Student: This site poses a two-sided problem: basic side chains that call for acids lie beside aromatic and greasy ones that call for oily partners, with a few acids of the target's own nearby. How does a small binder satisfy all of them? The target is adenylate cyclase 2 from Clostridiaceae, perhaps only one domain of it, and the binder is a 79-residue miniprotein.

Target sequence: MKEIEVKVLNIDFDMVKKKLGKLGAKKIKQENQQNYFFSLKEENGYVRIRVIEDLINNRKKITLCIKKIFKLQNVRQNIEHEFEVSDFNECLLFLKELGFKDYKREDKYRESYILEDVLIEFDTWDKSVFPYPYIEIEAPNIEALERITGLLEIPKENITSKGLLEIKRDLGIL
Starting binder: ETLLERFRRAAAGDFDDDDFDEALEFLVERYGDVEDEEDYEDFLFNFDLYFGDEAANAFRFLASLTVEELQELFRQARR

Predicted complex (target, then binder):
Amino acid sequence: MKEIEVKVLNIDFDMVKKKLGKLGAKKIKQENQQNYFFSLKEENGYVRIRVIEDLINNRKKITLCIKKIFKLQNVRQNIEHEFEVSDFNECLLFLKELGFKDYKREDKYRESYILEDVLIEFDTWDKSVFPYPYIEIEAPNIEALERITGLLEIPKENITSKGLLEIKRDLGIL
Amino acid sequence: ETLLERFRRAAAGDFDDDDFDEALEFLVERYGDVEDEEDYEDFLFNFDLYFGDEAANAFRFLASLTVEELQELFRQARR
């Protein structure tokens, strides 16, 4: 089943969170993420170290991920492997010895809620990545998306299916 | 002026002619099958990750294109 994802721009986070509380939504995530992306160089994709500070459980974890994207007969294929590692510095040195020296760091704060199988995520990037907090909503179908955005009283003009780079381009901040 | 000629001119501060030709060949080989906005976002993310801040002019030019214009750029580069 294919999920639908949209972004909500220019919206008061506190207003939406209060409505989620009244509707019985469950808060399932609150975390700080440090994301370190390394180029695969000759392949479409990346290696990522993610340092996660889980603020609900007061725990930290570190994951190492590789994502490769390719096309087979014009069908997009993804290979993704992700697992926990125990030590950030050793992971970084390990990657350095494999030839992964340079990275781009993108830091994000995220709170996530679930309501009726719809995922609502409140994202705040470091300003160097994107200066305006926004909401992402992931729904199983159009009907669920429209029902939940209606319950949350989110104006339709604040909803977009554009990706973050396209939004940056529209705002003239690339 | 073609999209390719515009790209070369926009990127002249980032790449000399030999480096530009090498970078272009690499991009066409790895990303020449871009079809939709998801492919385009992957392309820009990987370009930025691979070339970094030293190719900021090239990145800005590429980020200004539509998916269709990027496809056309790659077609011109294959000639």

Tutor: One caution first: the structures and the effects of every change are computed from models of the interface, not measured in an experiment. The binder's third helix, which includes residues 37 to 50, supplies most of the contacts. Around it are the target's K71, R76, K104 and R169, its aromatic F37, F38 and Y46, and its acidic E166.

Student: Take E41→L/Y50→W first. What do the old residues do?

Tutor: Both sit on the third helix. E41's side chain hydrogen-bonds to the backbone of the target's G163, though it lies near the like-charged E166, and Y50 rests against the target's K41. This mutant is predicted to destabilize the complex, so the starting binder remains the working design. Neither new side chain settles into a contact the model can vouch for. Leucine cannot replace E41's hydrogen bond, which may be part of the problem, but the two changes are not separated.

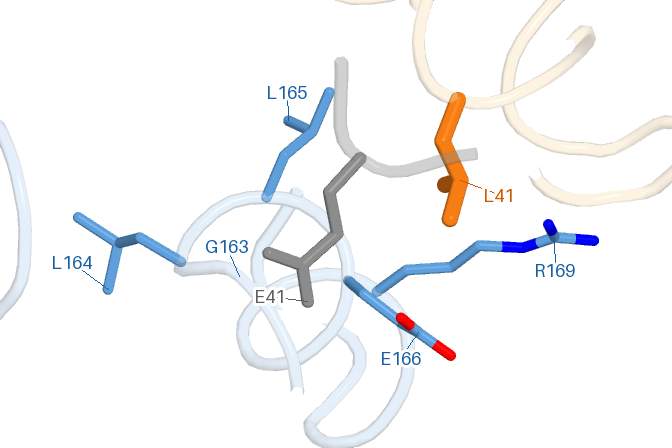
E41→L near the target's G163, L164, L165, E166 and R169, with the old side chain in gray, the new one in orange and the target in blue. These views use one predicted model apiece and draw its polar contacts as dashes; the discussion ignores those that don't recur across predictions.

Student: What about E38→D/Y40→F, on the same helix?

Tutor: E38 forms a salt bridge with the target's R76, and Y40 hydrogen-bonds to its R169. The pair is predicted to be tolerated, with binding about level, and is not carried forward. D38 now only grazes R76, F40 only grazes R169, and N46 loses its contact with the target's G45. Perhaps the binder's D39 and D42, which also pair with R76 in the starting design, make up for the weaker contact at 38.

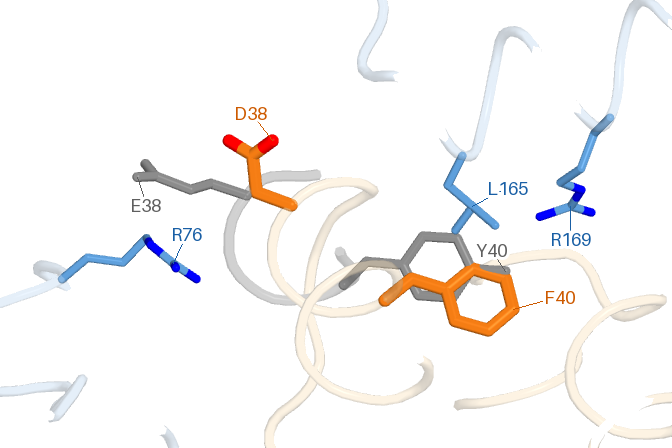
E38→D and Y40→F beside the target's R76, L165 and R169.

Student: Next, E35→D/L65→M. Both positions are in loops.

Tutor: E35 pairs with the target's K71, while L65 makes only slight contact with R169. Predicted binding is essentially unchanged, and the working design stays as it was. D35 keeps the salt bridge and M65 the same faint touch. The acid opposite K71 survives, which probably explains why so little happens.

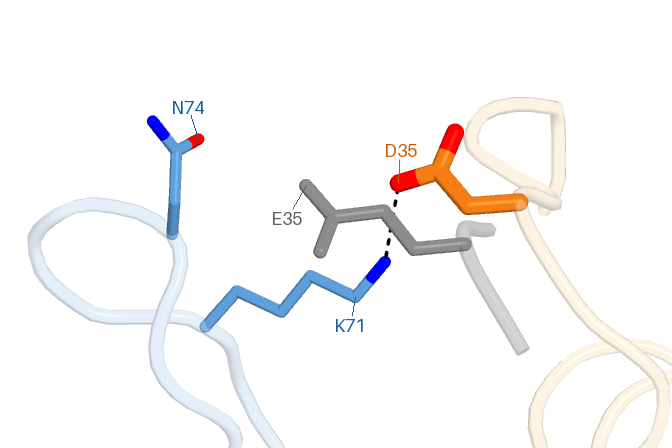
E35→D near the target's K71 and N74.

Student: Now Y40→M/N46→L, which trades two polar side chains for greasy ones.

Tutor: Y40 hydrogen-bonds to the target's R169. N46 does so with the side chain of N44 and the backbone of G45. Giving these up is nonetheless predicted to be advantageous, and the mutant becomes the working design. L46 lies against N44 and G45, and M40 lightly touches L165 and R169. The binder's R30, on the second helix, gains contacts with K41 and N44. Leucine may suit this spot because it has no polar group to satisfy, but the pair shares the credit.

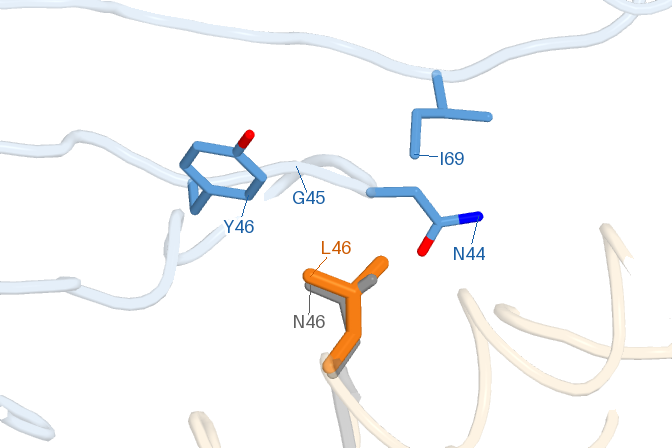
N46→L near the target's N44, G45, Y46 and I69.

Student: Does R30 matter, then? Consider R30→Q/E38→D.

Tutor: In the working design, R30's side chain hydrogen-bonds to the backbone of the target's K41 and E43 and lies along E42, E43 and N44. E38 still pairs with R76. The double change is predicted to diminish binding and is dropped. Q30 keeps only faint contact with E42, E43 and N44, and D38 again only grazes R76. Since E38→D was tolerated in an earlier pair, suspicion falls on R30→Q: glutamine is shorter and lacks the positive charge that suits E42 and E43. That remains an inference, because the background differs.

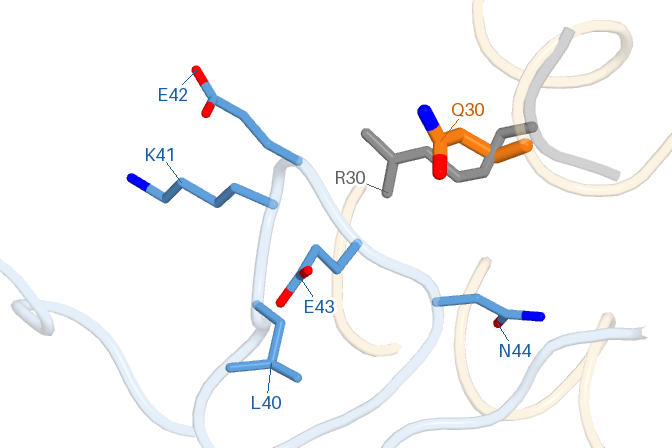
R30→Q beside the target's L40, K41, E42, E43 and N44.

Student: And D33→E/L46→N, which restores the original asparagine?

Tutor: D33, in a loop, contacts the target's K71 and hydrogen-bonds to it through its own backbone; L46 covers N44 and G45. The mutant is predicted to be damaging, so L46 and D33 stay. N46 recovers its hydrogen bonds to N44 and the G45 backbone, while E33 keeps only the backbone bond to K71. R30 also loses its contacts with N44. This agrees with a preference for leucine at 46, though D33→E may contribute.

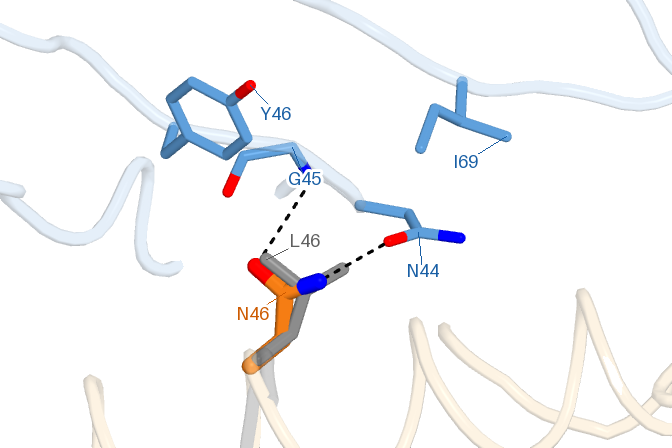
L46→N near the target's N44, G45, Y46 and I69.

Student: What if two acids go at once, as in E38→V/E41→N?

Tutor: E38 pairs with the target's R76, and E41 now sits against G163 and L165. Removing both is predicted to destabilize the complex, and the working design is kept. V38 finds no lasting partner. N41 still touches G163 and hydrogen-bonds to the backbone of L165, but the salt bridge between the binder's E35 and K71 disappears. Valine offers R76 no charge, a likely but unproven part of the cost.

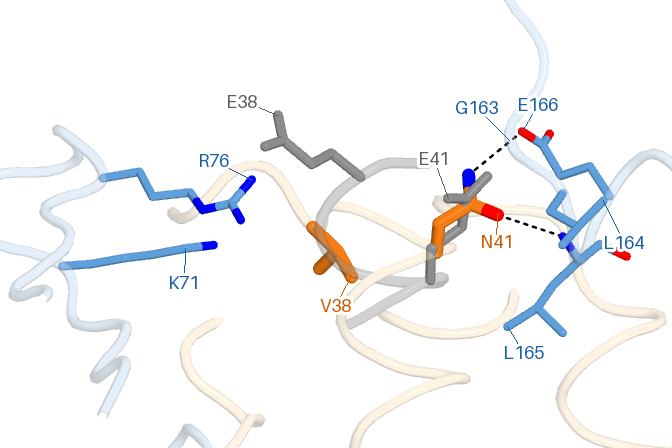
E38→V and E41→N among the target's K71, R76, G163, L164, L165 and E166.

Student: R30→K/L46→F keeps the charge at 30 and the greasiness at 46. Is that safer?

Tutor: R30 spans the target's K41 to N44, and L46 covers N44 and G45. Even so, this mutant is predicted to be severely damaging, and neither change is kept. K30 reaches only E42, while F46 touches N44, G45 and I69. The binder's D33 and D42 lose contacts with K71 and I69 respectively. Phenylalanine is bulkier than leucine and may disturb its neighbors, but lysine's shorter list of contacts could matter as well.

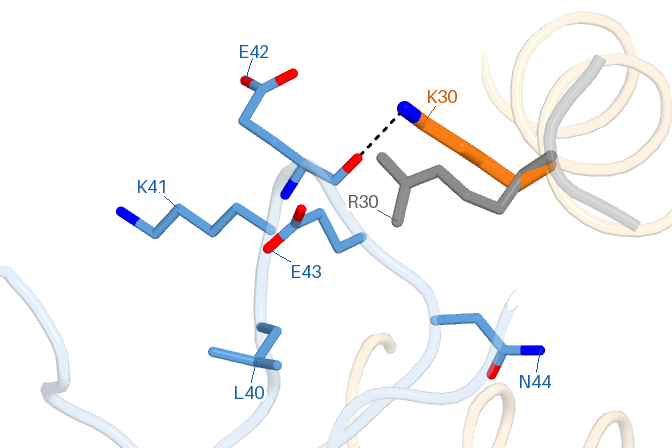
R30→K near the target's L40, K41, E42, E43 and N44.

Student: E35→D returns, this time as E35→D/L44→V.

Tutor: E35 pairs with the target's K71, and L44 lies against L165. Together the changes are predicted to boost binding, and both enter the working design. D35 keeps its salt bridge and V44 its contact with L165. Meanwhile, the side chain of the binder's E41 gains a hydrogen bond to the backbone of L164, and L65 gains one to R169 through its own backbone. The smaller valine may let the helix sit more comfortably; E35→D made little difference in its earlier pair, but that was in another background.

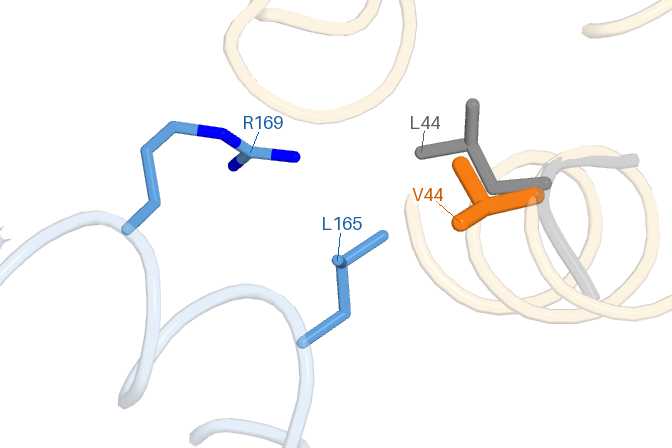
L44→V near the target's L165 and R169.

Student: Could histidine serve in E38→H/F45→H?

Tutor: E38 pairs with the target's R76, and F45 nestles against the aromatic F37 and Y46. The swap is predicted to diminish binding, so both originals remain. H38 still touches and hydrogen-bonds to R76, and H45 still meets F37 and Y46, so the direct contacts alone do not explain the loss. Histidine is more polar than phenylalanine, which may make it a poorer partner for those aromatics.

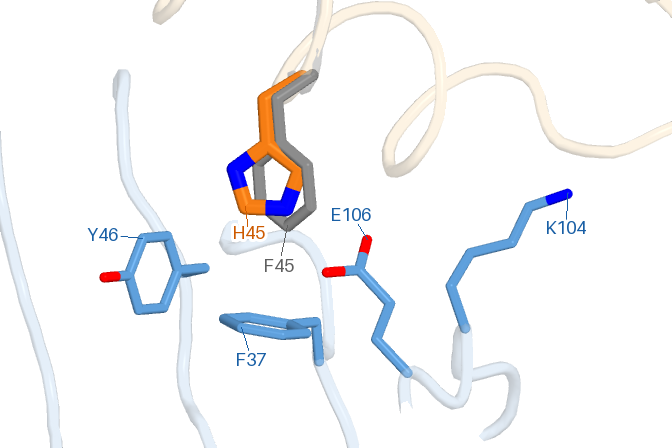
F45→H near the target's F37, Y46, K104 and E106.

Student: How does D48→E/Y50→R fare?

Tutor: D48 forms a salt bridge with the target's K104, and Y50 rests on K41. The mutant is predicted to be tolerated, neither better nor worse, and is not adopted. E48 keeps the salt bridge, while R50 stays against K41 and its side chain hydrogen-bonds to the backbone there. Conserving the acid near K104 plausibly helps keep things level.

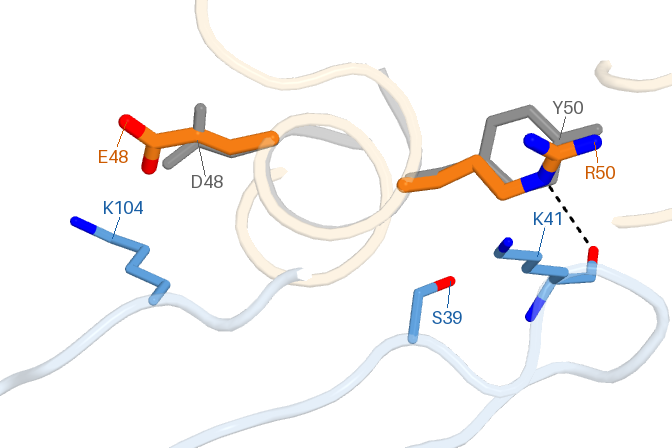
D48→E and Y50→R near the target's S39, K41 and K104.

Student: And L49→Y/T66→S?

Tutor: L49 lies across the target's F37, F38 and S39; T66, in a loop, hardly meets R169. This mutant is predicted to destabilize the complex strongly, and it is rejected. The model places neither new side chain reliably. Tyrosine is larger than leucine and carries a polar hydroxyl, so it may not fit among the phenylalanines, though T66→S came along with it.

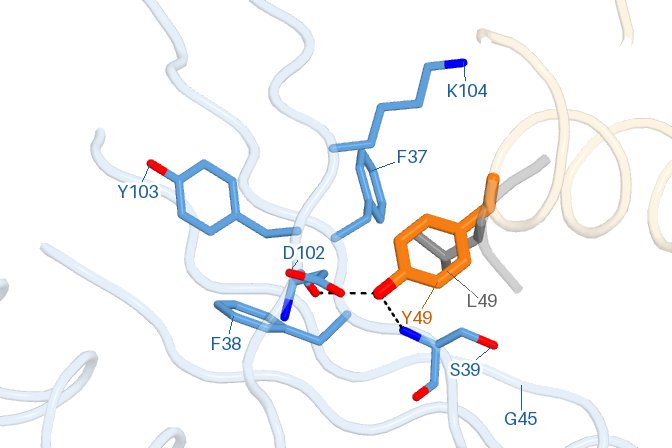
L49→Y near the target's F37, F38, S39, G45, D102, Y103 and K104.

Student: D48→E appears again in D48→E/F59→T. Does F59 touch anything?

Tutor: F59, on the fourth helix, has no lasting contact with the target, while D48 pairs with K104. The mutant is predicted to stabilize the complex and becomes the working design. E48 preserves the salt bridge, and T59 still touches nothing. The binder's R60, next door, gains contact with L174 and a side-chain hydrogen bond to its backbone, although R30 gives up some contacts. The contacts do not settle which change helps.

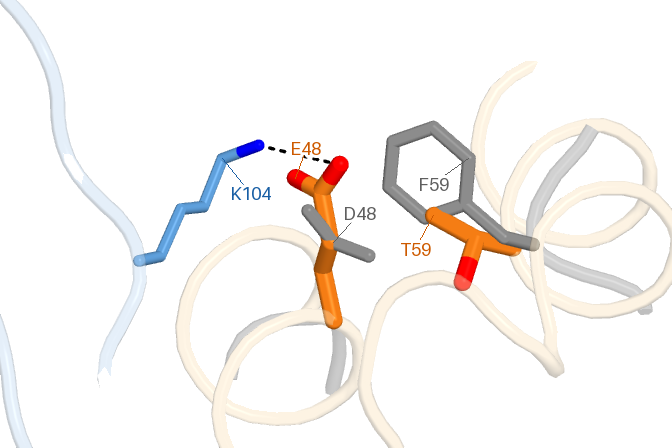
D48→E and F59→T, with the target's K104 drawn.

Student: T66→S/R78→A seems remote from the target.

Tutor: It is: neither old residue has a steady contact there. Binding is predicted to hold level, and the working design does not change. S66 and A78 make no steady contact either, which fits the flat result.

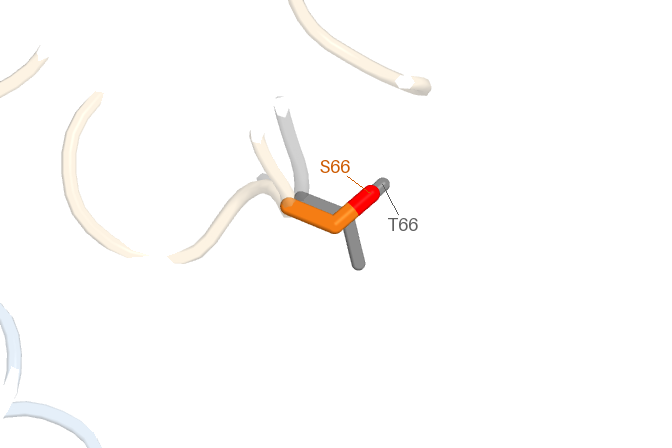
T66→S, with no target residue close enough to be drawn.

Student: Last, E37→A/E48→V. E37 sits near the target's acidic E166, so does it need its charge?

Tutor: E37 also forms a salt bridge with the target's R169, and E48 pairs with K104. Losing both acids is predicted to be severely damaging, and the working design stands. A37 only skims E166; V48 still touches K104 but has no charge to offer it. R60 also loses its contacts with L174. Two missing salt bridges are a reasonable explanation, but their shares cannot be separated.

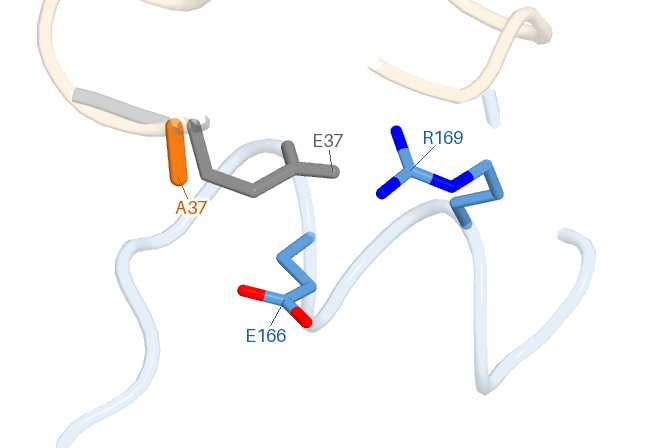
E37→A near the target's E166 and R169.

Student: So which design is best overall?

Tutor: The one carrying E35→D, Y40→M, L44→V, N46→L, D48→E and F59→T, predicted to bind far better than the starting binder.

Best design: ETLLERFRRAAAGDFDDDDFDEALEFLVERYGDVDDEEDMEDFVFLFELYFGDEAANATRFLASLTVEELQELFRQARR

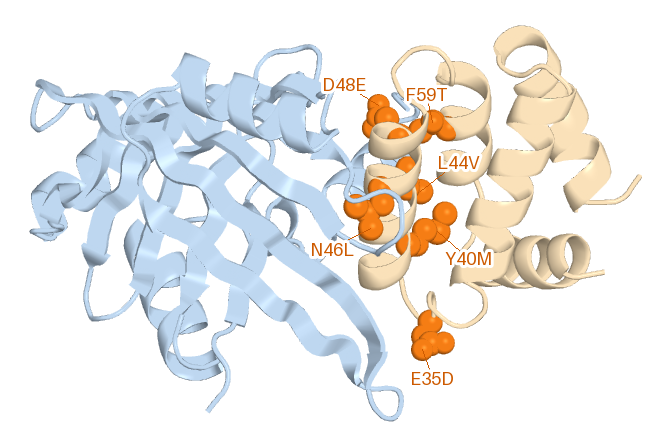
The whole complex, with the target in pale blue, the binder in pale orange and the side chains that differ from the start as orange spheres.

Student: What does this target want from a binder?

Tutor: The predictions favor acids facing its basic residues: 35 toward K71, 37 toward R169, 38 toward R76 and 48 toward K104. Aspartate and glutamate both serve at 35 and 48. At 38, aspartate is tolerated in one pair, while the pairs with valine or histidine do worse. Glutamate is also the safer choice at 41, where leucine and asparagine both appear in weaker mutants.

Between the charges, the predictions favor fitted greasy side chains: leucine at 49 and 46, phenylalanine at 45 and valine at 44. Arginine at 30 looks worth keeping, since glutamine and lysine both accompany losses. What to avoid is uncharged replacements for the acids, and extra bulk or polarity at 46 and 49. Most of these changes were tested in pairs, so each lesson is a lead to test singly, not a rule.